User: I want to learn what makes a nanobody better against the TNase-like domain-containing protein from Nitrospirota. Here are the sequences, numbered straight along each chain.
Target: MGSERIRLRGIDTPELTEPRGPEARQRLDQLLKEGPIRIVPHGQDVYGRTVADVFVNGKNVAEVLKQEGFAKPQS
Starting nanobody: QVQLVESGGGLAQAGGSLRLSCAASGRTVDDYVMAWFRQPPGKEREFVAAGNWRRDSTYYADSVKGRFTISRDNAKNTVYLQMNSLKPEDTAVYYCAAQPVDDRGSSNLLAYWGQGTQVTVSS

Predicted structure:
């Protein structure tokens, strides 16, 4: 499965056309460059994307994004 | 899977104009949030503009508002960045990017990216 078919589990970030959306995209790309990546799949969504926990240097990327304020409410 | 190819970069004078193109294949651009990013020399990649034509929504970085316009041509499945009133600070490699539109707002792990096109603005 290709990496572009993966959705981060447990978070929704703003879309690129929304405030903070571009920053969230850039922060995620930056995190993915910081070290070894580990992907833990948890099934598929209705669009066929793999829903996964993704870790970089042992840190859950979704949790980092939440702590940095990139989560939409109730994500 | 969508493939993106940028073109239209080159050398421009300050105050001039350029239009960048991002030709998409595989899927219609209306299925994606389409965006332009740029990477100036020695700097991190930064956001320029985005469009979601399914929602009639556009968004611009403050540094380009009023000077740059994102648009698309459905018949050619192509996204454009019209760049007017160019400044030397606009010098960068410009990248076209795509993320699928979805109904829940999503942190797609990766976006689709083109290879980039160089824009150089001399003073």
How does the starting design sit?

Expert: Mostly through CDR3, with CDR2 and some framework residues alongside. Binder L109 packs on target I6, L32 and V54, while its backbone hydrogen-bonds to I6 and R25. Binder D102 forms a salt bridge with target R49, and in CDR2 binder R55 pairs with target E15. Y59 lies across T17, E18, P19 and P22. Bear in mind that the structures and the binding outcomes alike are a prediction model's reasonable guesses, not measurements.

User: Start near the end of CDR3, where L110 packs on target S3. What does L110→Y do to the strength of the complex?

Expert: Weakens it, by a large margin in the prediction. The model finds no reliable placement for Y110, so there are no new contacts to compare. Tyrosine is bulkier and more polar than leucine, which may not suit this spot, but that is only an inference. The parent stays the starting design.

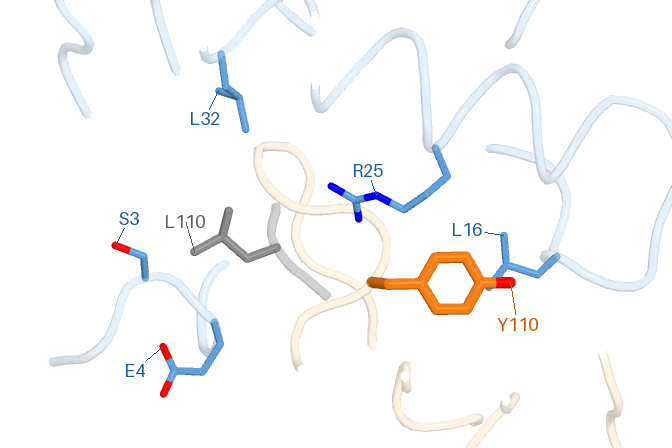
L110→Y laid onto the parent's pose, with the old side chain gray, the new one orange and target residues S3, E4, L16, R25 and L32 blue. In every panel, a dashed line is a polar contact in that particular model; only those that persist from model to model count as bonds in the text.

User: Next door is L109, in its greasy patch. I'd welcome your opinion on whether L109→I pushes the affinity of the binder up or down.

Expert: Down, the model predicts. I109 keeps the backbone hydrogen bonds to target I6 and R25 and still packs on I6 and V54. It trades L32 for L8 and L28. Elsewhere, Q99 loses its hydrogen bond to R25 and N108 loses one to R49. Isoleucine is just as greasy, so the difference in shape is the likelier problem. The parent is unchanged.

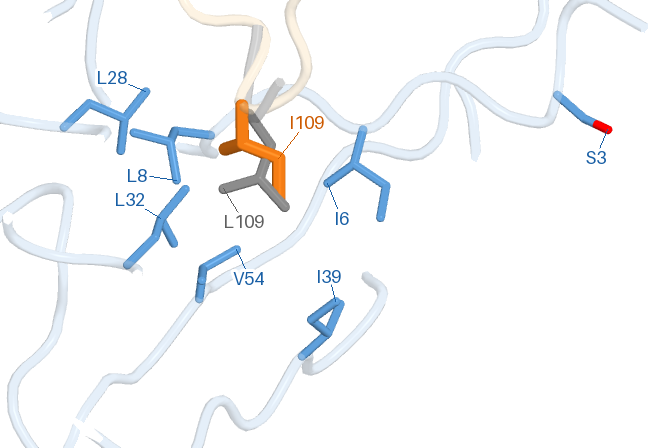
L109→I beside target residues S3, I6, L8, L28, L32, I39 and V54.

User: Now two CDR3 mutations together: P100→E, where proline has no steady target contact, and S107→T, where serine packs on target L8 and hydrogen-bonds to the backbone of T13. Would the binder bind better or worse after both?

Expert: Better, by prediction. E100 forms a salt bridge with target R5. T107 keeps its backbone pairing with L8, but its side chain now hydrogen-bonds to the backbone of I11 and packs on I11 and D12. An acid facing a basic residue is a plausible gain, though this round can't divide the credit. Both mutations join the parent.

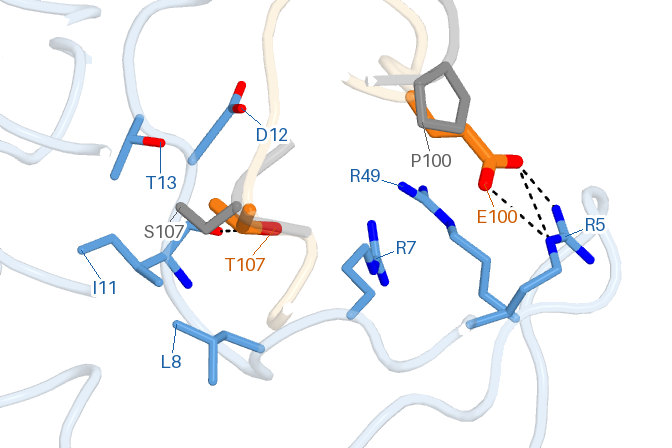
P100→E and S107→T beside target residues R5, R7, L8, I11, D12, T13 and R49.

User: Over to CDR2, and that broad tyrosine contact. In a hypothetical where the parent acquires Y59→N, which direction would binding move?

Expert: Upward, most likely, according to the model. N59 gives up E18, P19 and P22, keeps T17, and hydrogen-bonds to the backbone of target L16. Around it, binder R55 adds a salt bridge with E18 and S57 gains a hydrogen bond to T17. Perhaps the smaller side chain leaves its neighbors more room. N59 is carried forward with E100 and T107.

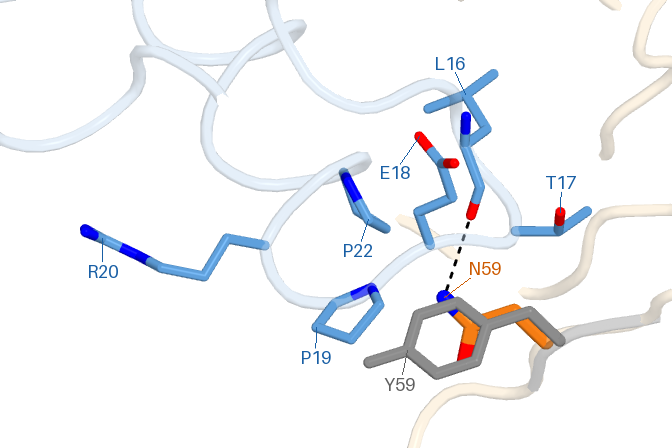
Y59→N beside target residues L16, T17, E18, P19, R20 and P22.

User: S57 is in CDR2 too, hydrogen-bonded to target T17. Is the S57→R variant worse at binding than the parent?

Expert: No, the two are predicted to be comparable. R57 keeps the bond to T17 and forms salt bridges with target E15 and E18. But R55 loses its own salt bridges with those same two acids. One arginine seems to replace the other, which would explain the lack of net gain. The parent keeps S57.

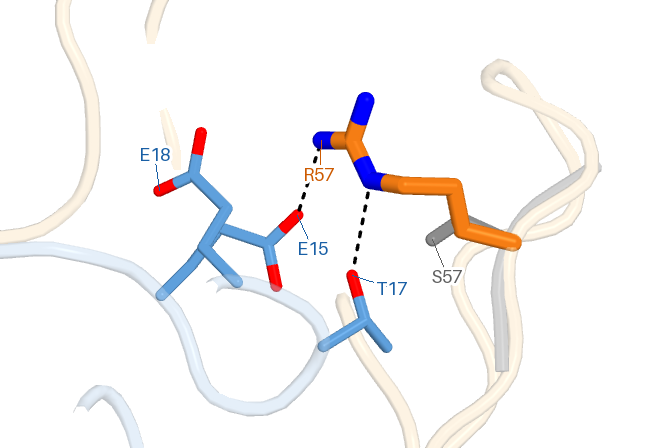
S57→R beside target residues E15, T17 and E18.

User: Back to CDR3, where S106 hydrogen-bonds to target D12. What does S106→E do to the strength of the complex?

Expert: Weakens it, and the predicted drop is large. E106 does pack on target R7 and form a salt bridge with it, but the bond to D12 is gone and the new negative charge lies close to D45. Repulsion between those two acids may outweigh the attraction to R7. S106 stays in the parent.

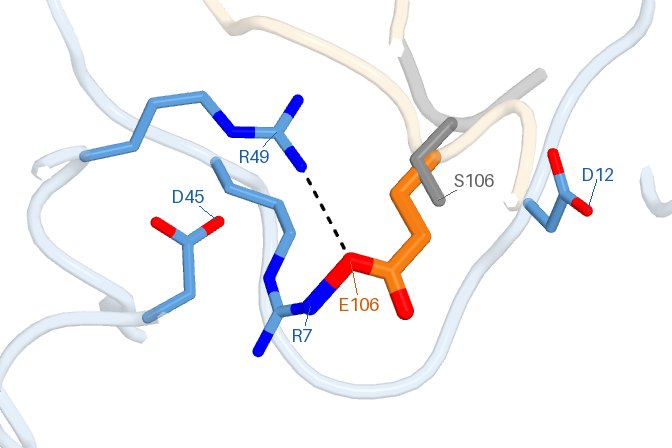
S106→E beside target residues R7, D12, D45 and R49.

User: Does N59 need its polar group? I'd welcome your opinion on whether N59→A pushes the affinity of the binder up or down.

Expert: Neither direction, it seems from the prediction. A59 still packs on target T17 but loses the hydrogen bond to the backbone of L16. So that bond probably adds little, and small size may be what matters here. The parent keeps N59.

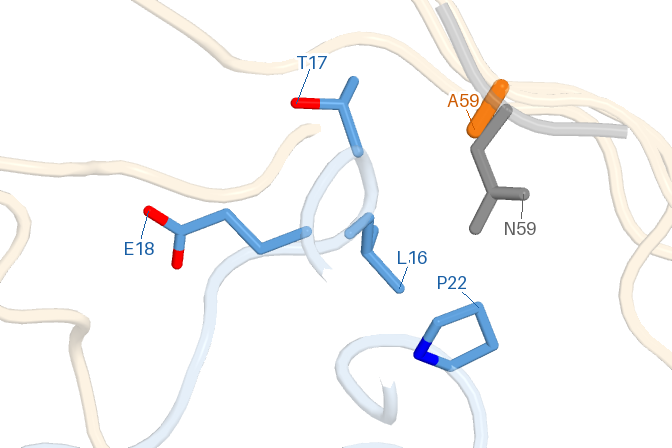
N59→A beside target residues L16, T17, E18 and P22.

User: Another pair: V33→I in CDR1, where valine packs on target E15 and L16, and E100→F in CDR3. Would the binder bind better or worse after them?

Expert: Worse, apparently, and by a lot in the model's estimate. I33 keeps both of valine's contacts. F100 loses the salt bridge with target R5 and packs on Y47 and R49 instead. The lost charge pair is the more visible change, but the two mutations aren't separated here. Neither is kept.

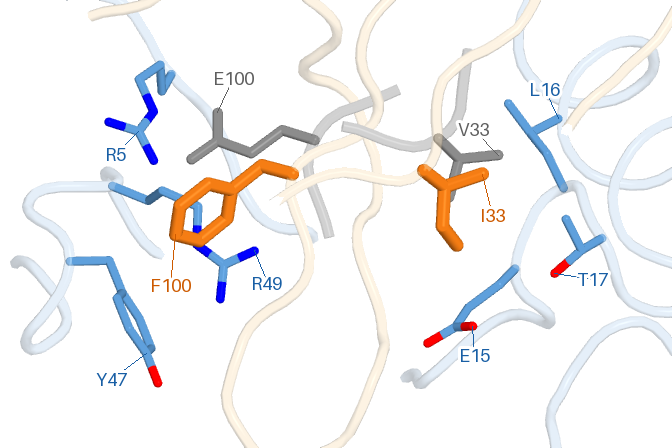
V33→I and E100→F beside target residues R5, E15, L16, T17, Y47 and R49.

User: Let's revisit position 110, since the parent has changed around it and L110 now makes only slight contact with target R25 and L32. In a hypothetical where this parent acquires L110→Y, which direction would binding move?

Expert: Probably nowhere; the prediction stays flat. Y110 packs on target L32, while S57 loses its hydrogen bond to T17. The same mutation looked very damaging in the starting design, and the contacts don't show why this background tolerates it. L110 remains.

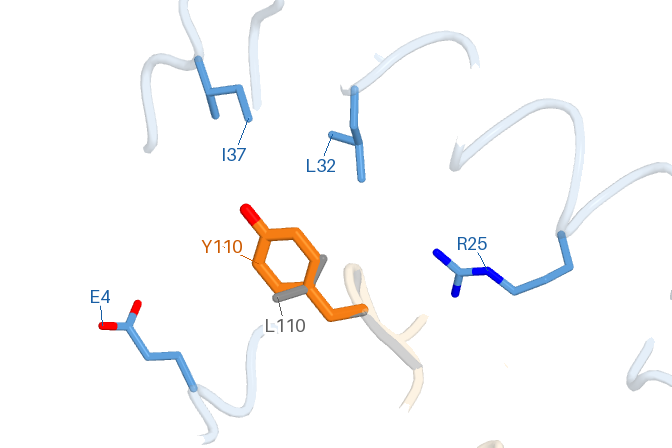
L110→Y in the later parent, beside target residues E4, R25, L32 and I37.

User: What if position 100 goes back to proline, with T107 and N59 left in place? Is the E100→P variant worse at binding than the parent?

Expert: Yes, far worse as predicted. P100 packs on target Y47, but the salt bridge with R5 is gone, and L109 no longer packs on L8. Proline can't supply a charge for R5. Because this mutation stands alone, it suggests that E100 matters in its own right. The parent keeps it.

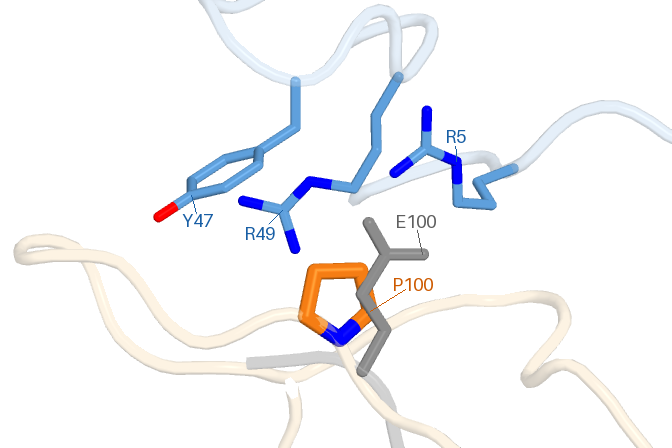
E100→P beside target residues R5, Y47 and R49.

User: Glutamine is nearly the same size as glutamate, but neutral. What does E100→Q do to the strength of the complex?

Expert: Weakens it, in the model's view, though less drastically than proline. Q100 loses the salt bridge with target R5 and only grazes R49. With size nearly matched, the missing negative charge is the likeliest reason. E100 stays.

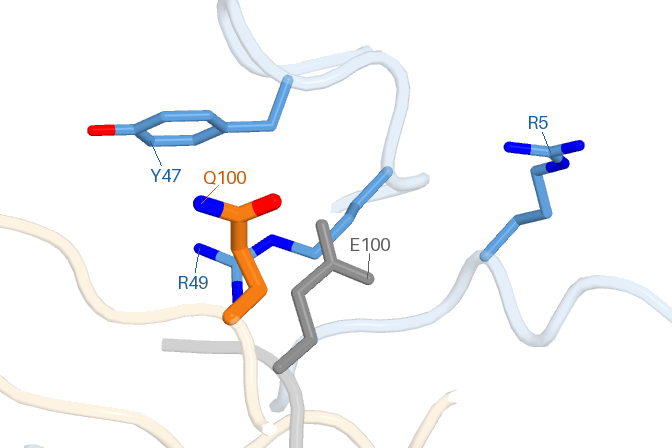
E100→Q beside target residues R5, Y47 and R49.

User: Try the reverse at R55 in CDR2: keep the charge, change the side chain. I'd welcome your opinion on whether R55→K pushes the affinity of the binder up or down.

Expert: Neither, on the model's reckoning. K55 makes the same salt bridges with target E15 and E18 as arginine does. A positive charge within reach of both acids seems to be enough. The parent keeps R55.

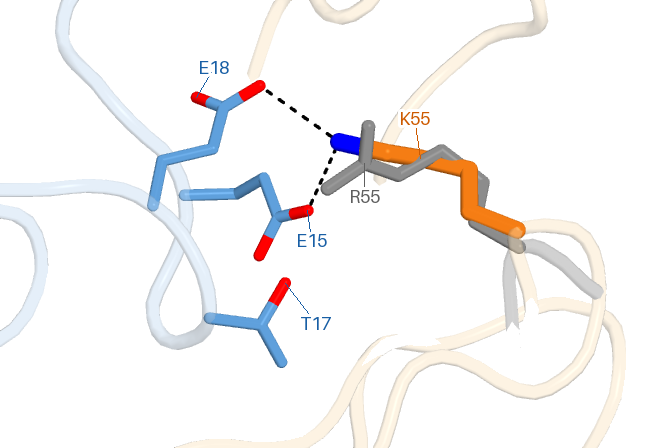
R55→K beside target residues E15, T17 and E18.

User: A111, late in CDR3, packs on target R25. Would the binder bind better or worse after A111→L?

Expert: Better, the model predicts. L111 still packs on R25, and a larger nonpolar side chain can cover more of arginine's carbon chain, a plausible source of the gain. Elsewhere the backbone of G105 gains a hydrogen bond to target K72, while V33 stops packing on L16 and L109 on V54. L111 joins E100, T107 and N59 in the parent.

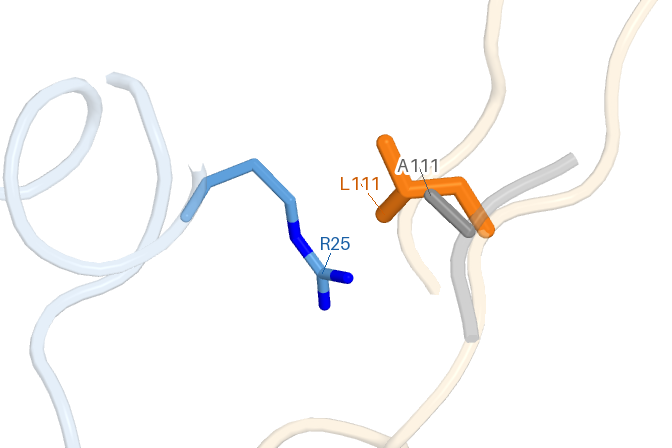
A111→L beside target residue R25.

User: Now R55→G in CDR2 together with L111→G in CDR3. In a hypothetical where the parent acquires both, which direction would binding move?

Expert: Downward, most likely, and the predicted fall is large. G55 has no steady target contact, so the salt bridges with E15 and E18 vanish, and G111 hardly meets R25. Glycine offers neither charge nor bulk, though the round can't say which loss costs more. The parent keeps R55 and L111.

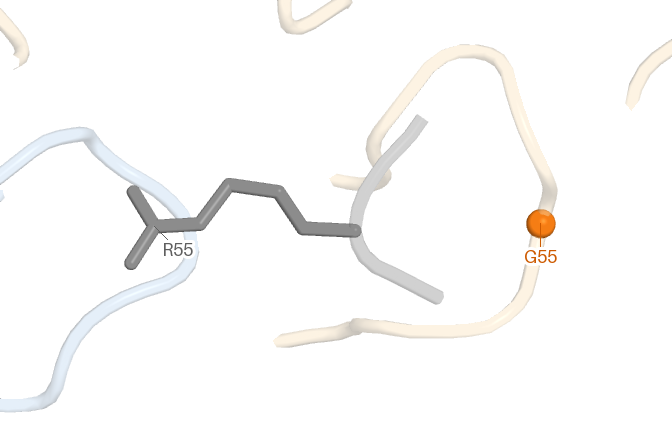
R55→G, with the old binder laid onto the new pose and no target residue close enough to be drawn.

User: N108 hydrogen-bonds to target R49, and its backbone to R25. Is the N108→Y variant worse at binding than the parent?

Expert: Yes, worse, by prediction. Y108 keeps both hydrogen bonds and adds packing on target R7 and R49. Yet S106 loses its hydrogen bonds to D12 and R49, and G105 loses the one to K72. The bulkier ring may disturb its neighbors. N108 stays.

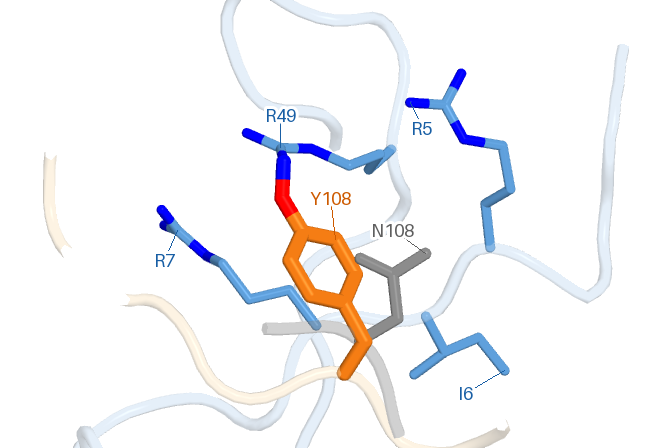
N108→Y beside target residues R5, I6, R7 and R49.

User: And L111→H: what does it do to the strength of the complex?

Expert: Weakens it, the model suggests. H111 packs on target L16 as well as R25, and D103 gains a hydrogen bond to Y47, so the contacts don't explain the drop. Histidine is more polar than leucine, which may suit this spot less. L111 stays.

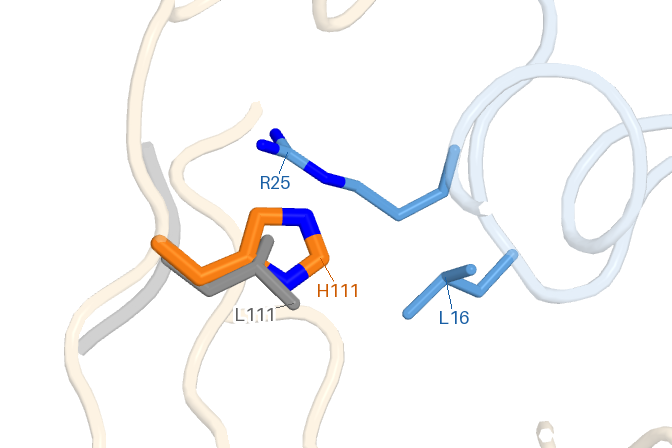
L111→H beside target residues L16 and R25.

User: Which design is the best overall, then?

Expert: The parent carrying P100→E, S107→T, Y59→N and A111→L, predicted to bind far better than the starting design.
Final nanobody: QVQLVESGGGLAQAGGSLRLSCAASGRTVDDYVMAWFRQPPGKEREFVAAGNWRRDSTNYADSVKGRFTISRDNAKNTVYLQMNSLKPEDTAVYYCAAQEVDDRGSTNLLLYWGQGTQVTVSS

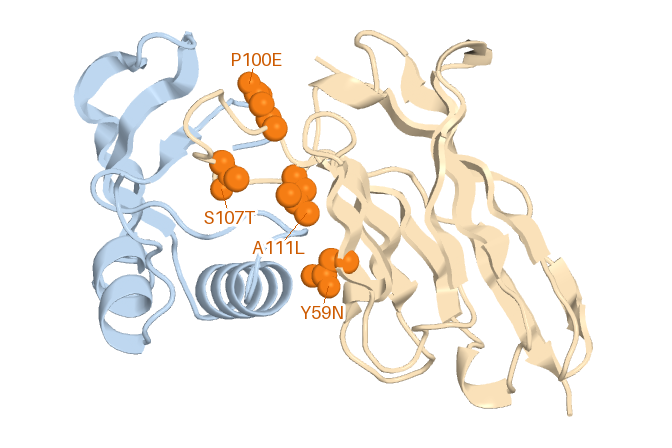
The whole final complex, with the target pale blue, the binder pale orange and the side chains that differ from the start as orange spheres.

User: What does this target want from a binder?

Expert: The predictions favor matching its charges and filling its greasy patch. At position 100 they favor an acid facing target R5; neutral glutamine and proline both fare worse. At 55, either arginine or lysine serves target E15 and E18. A second arginine at 57 adds nothing.

Leucine suits 109, against I6, L8, L28 and L32, better than isoleucine does. Leucine also does best at 111, beside R25, ahead of alanine and histidine. Position 59 favors a small residue, asparagine or alanine, over tyrosine.

At 106, keep serine and avoid glutamate, whose charge ends up near D45. At 108, keep asparagine rather than tyrosine. Some doubts remain: threonine at 107 was never tested apart from E100, glycine at 55 and 111 was tried only as a pair, and tyrosine at 110 is harmful or neutral depending on the background.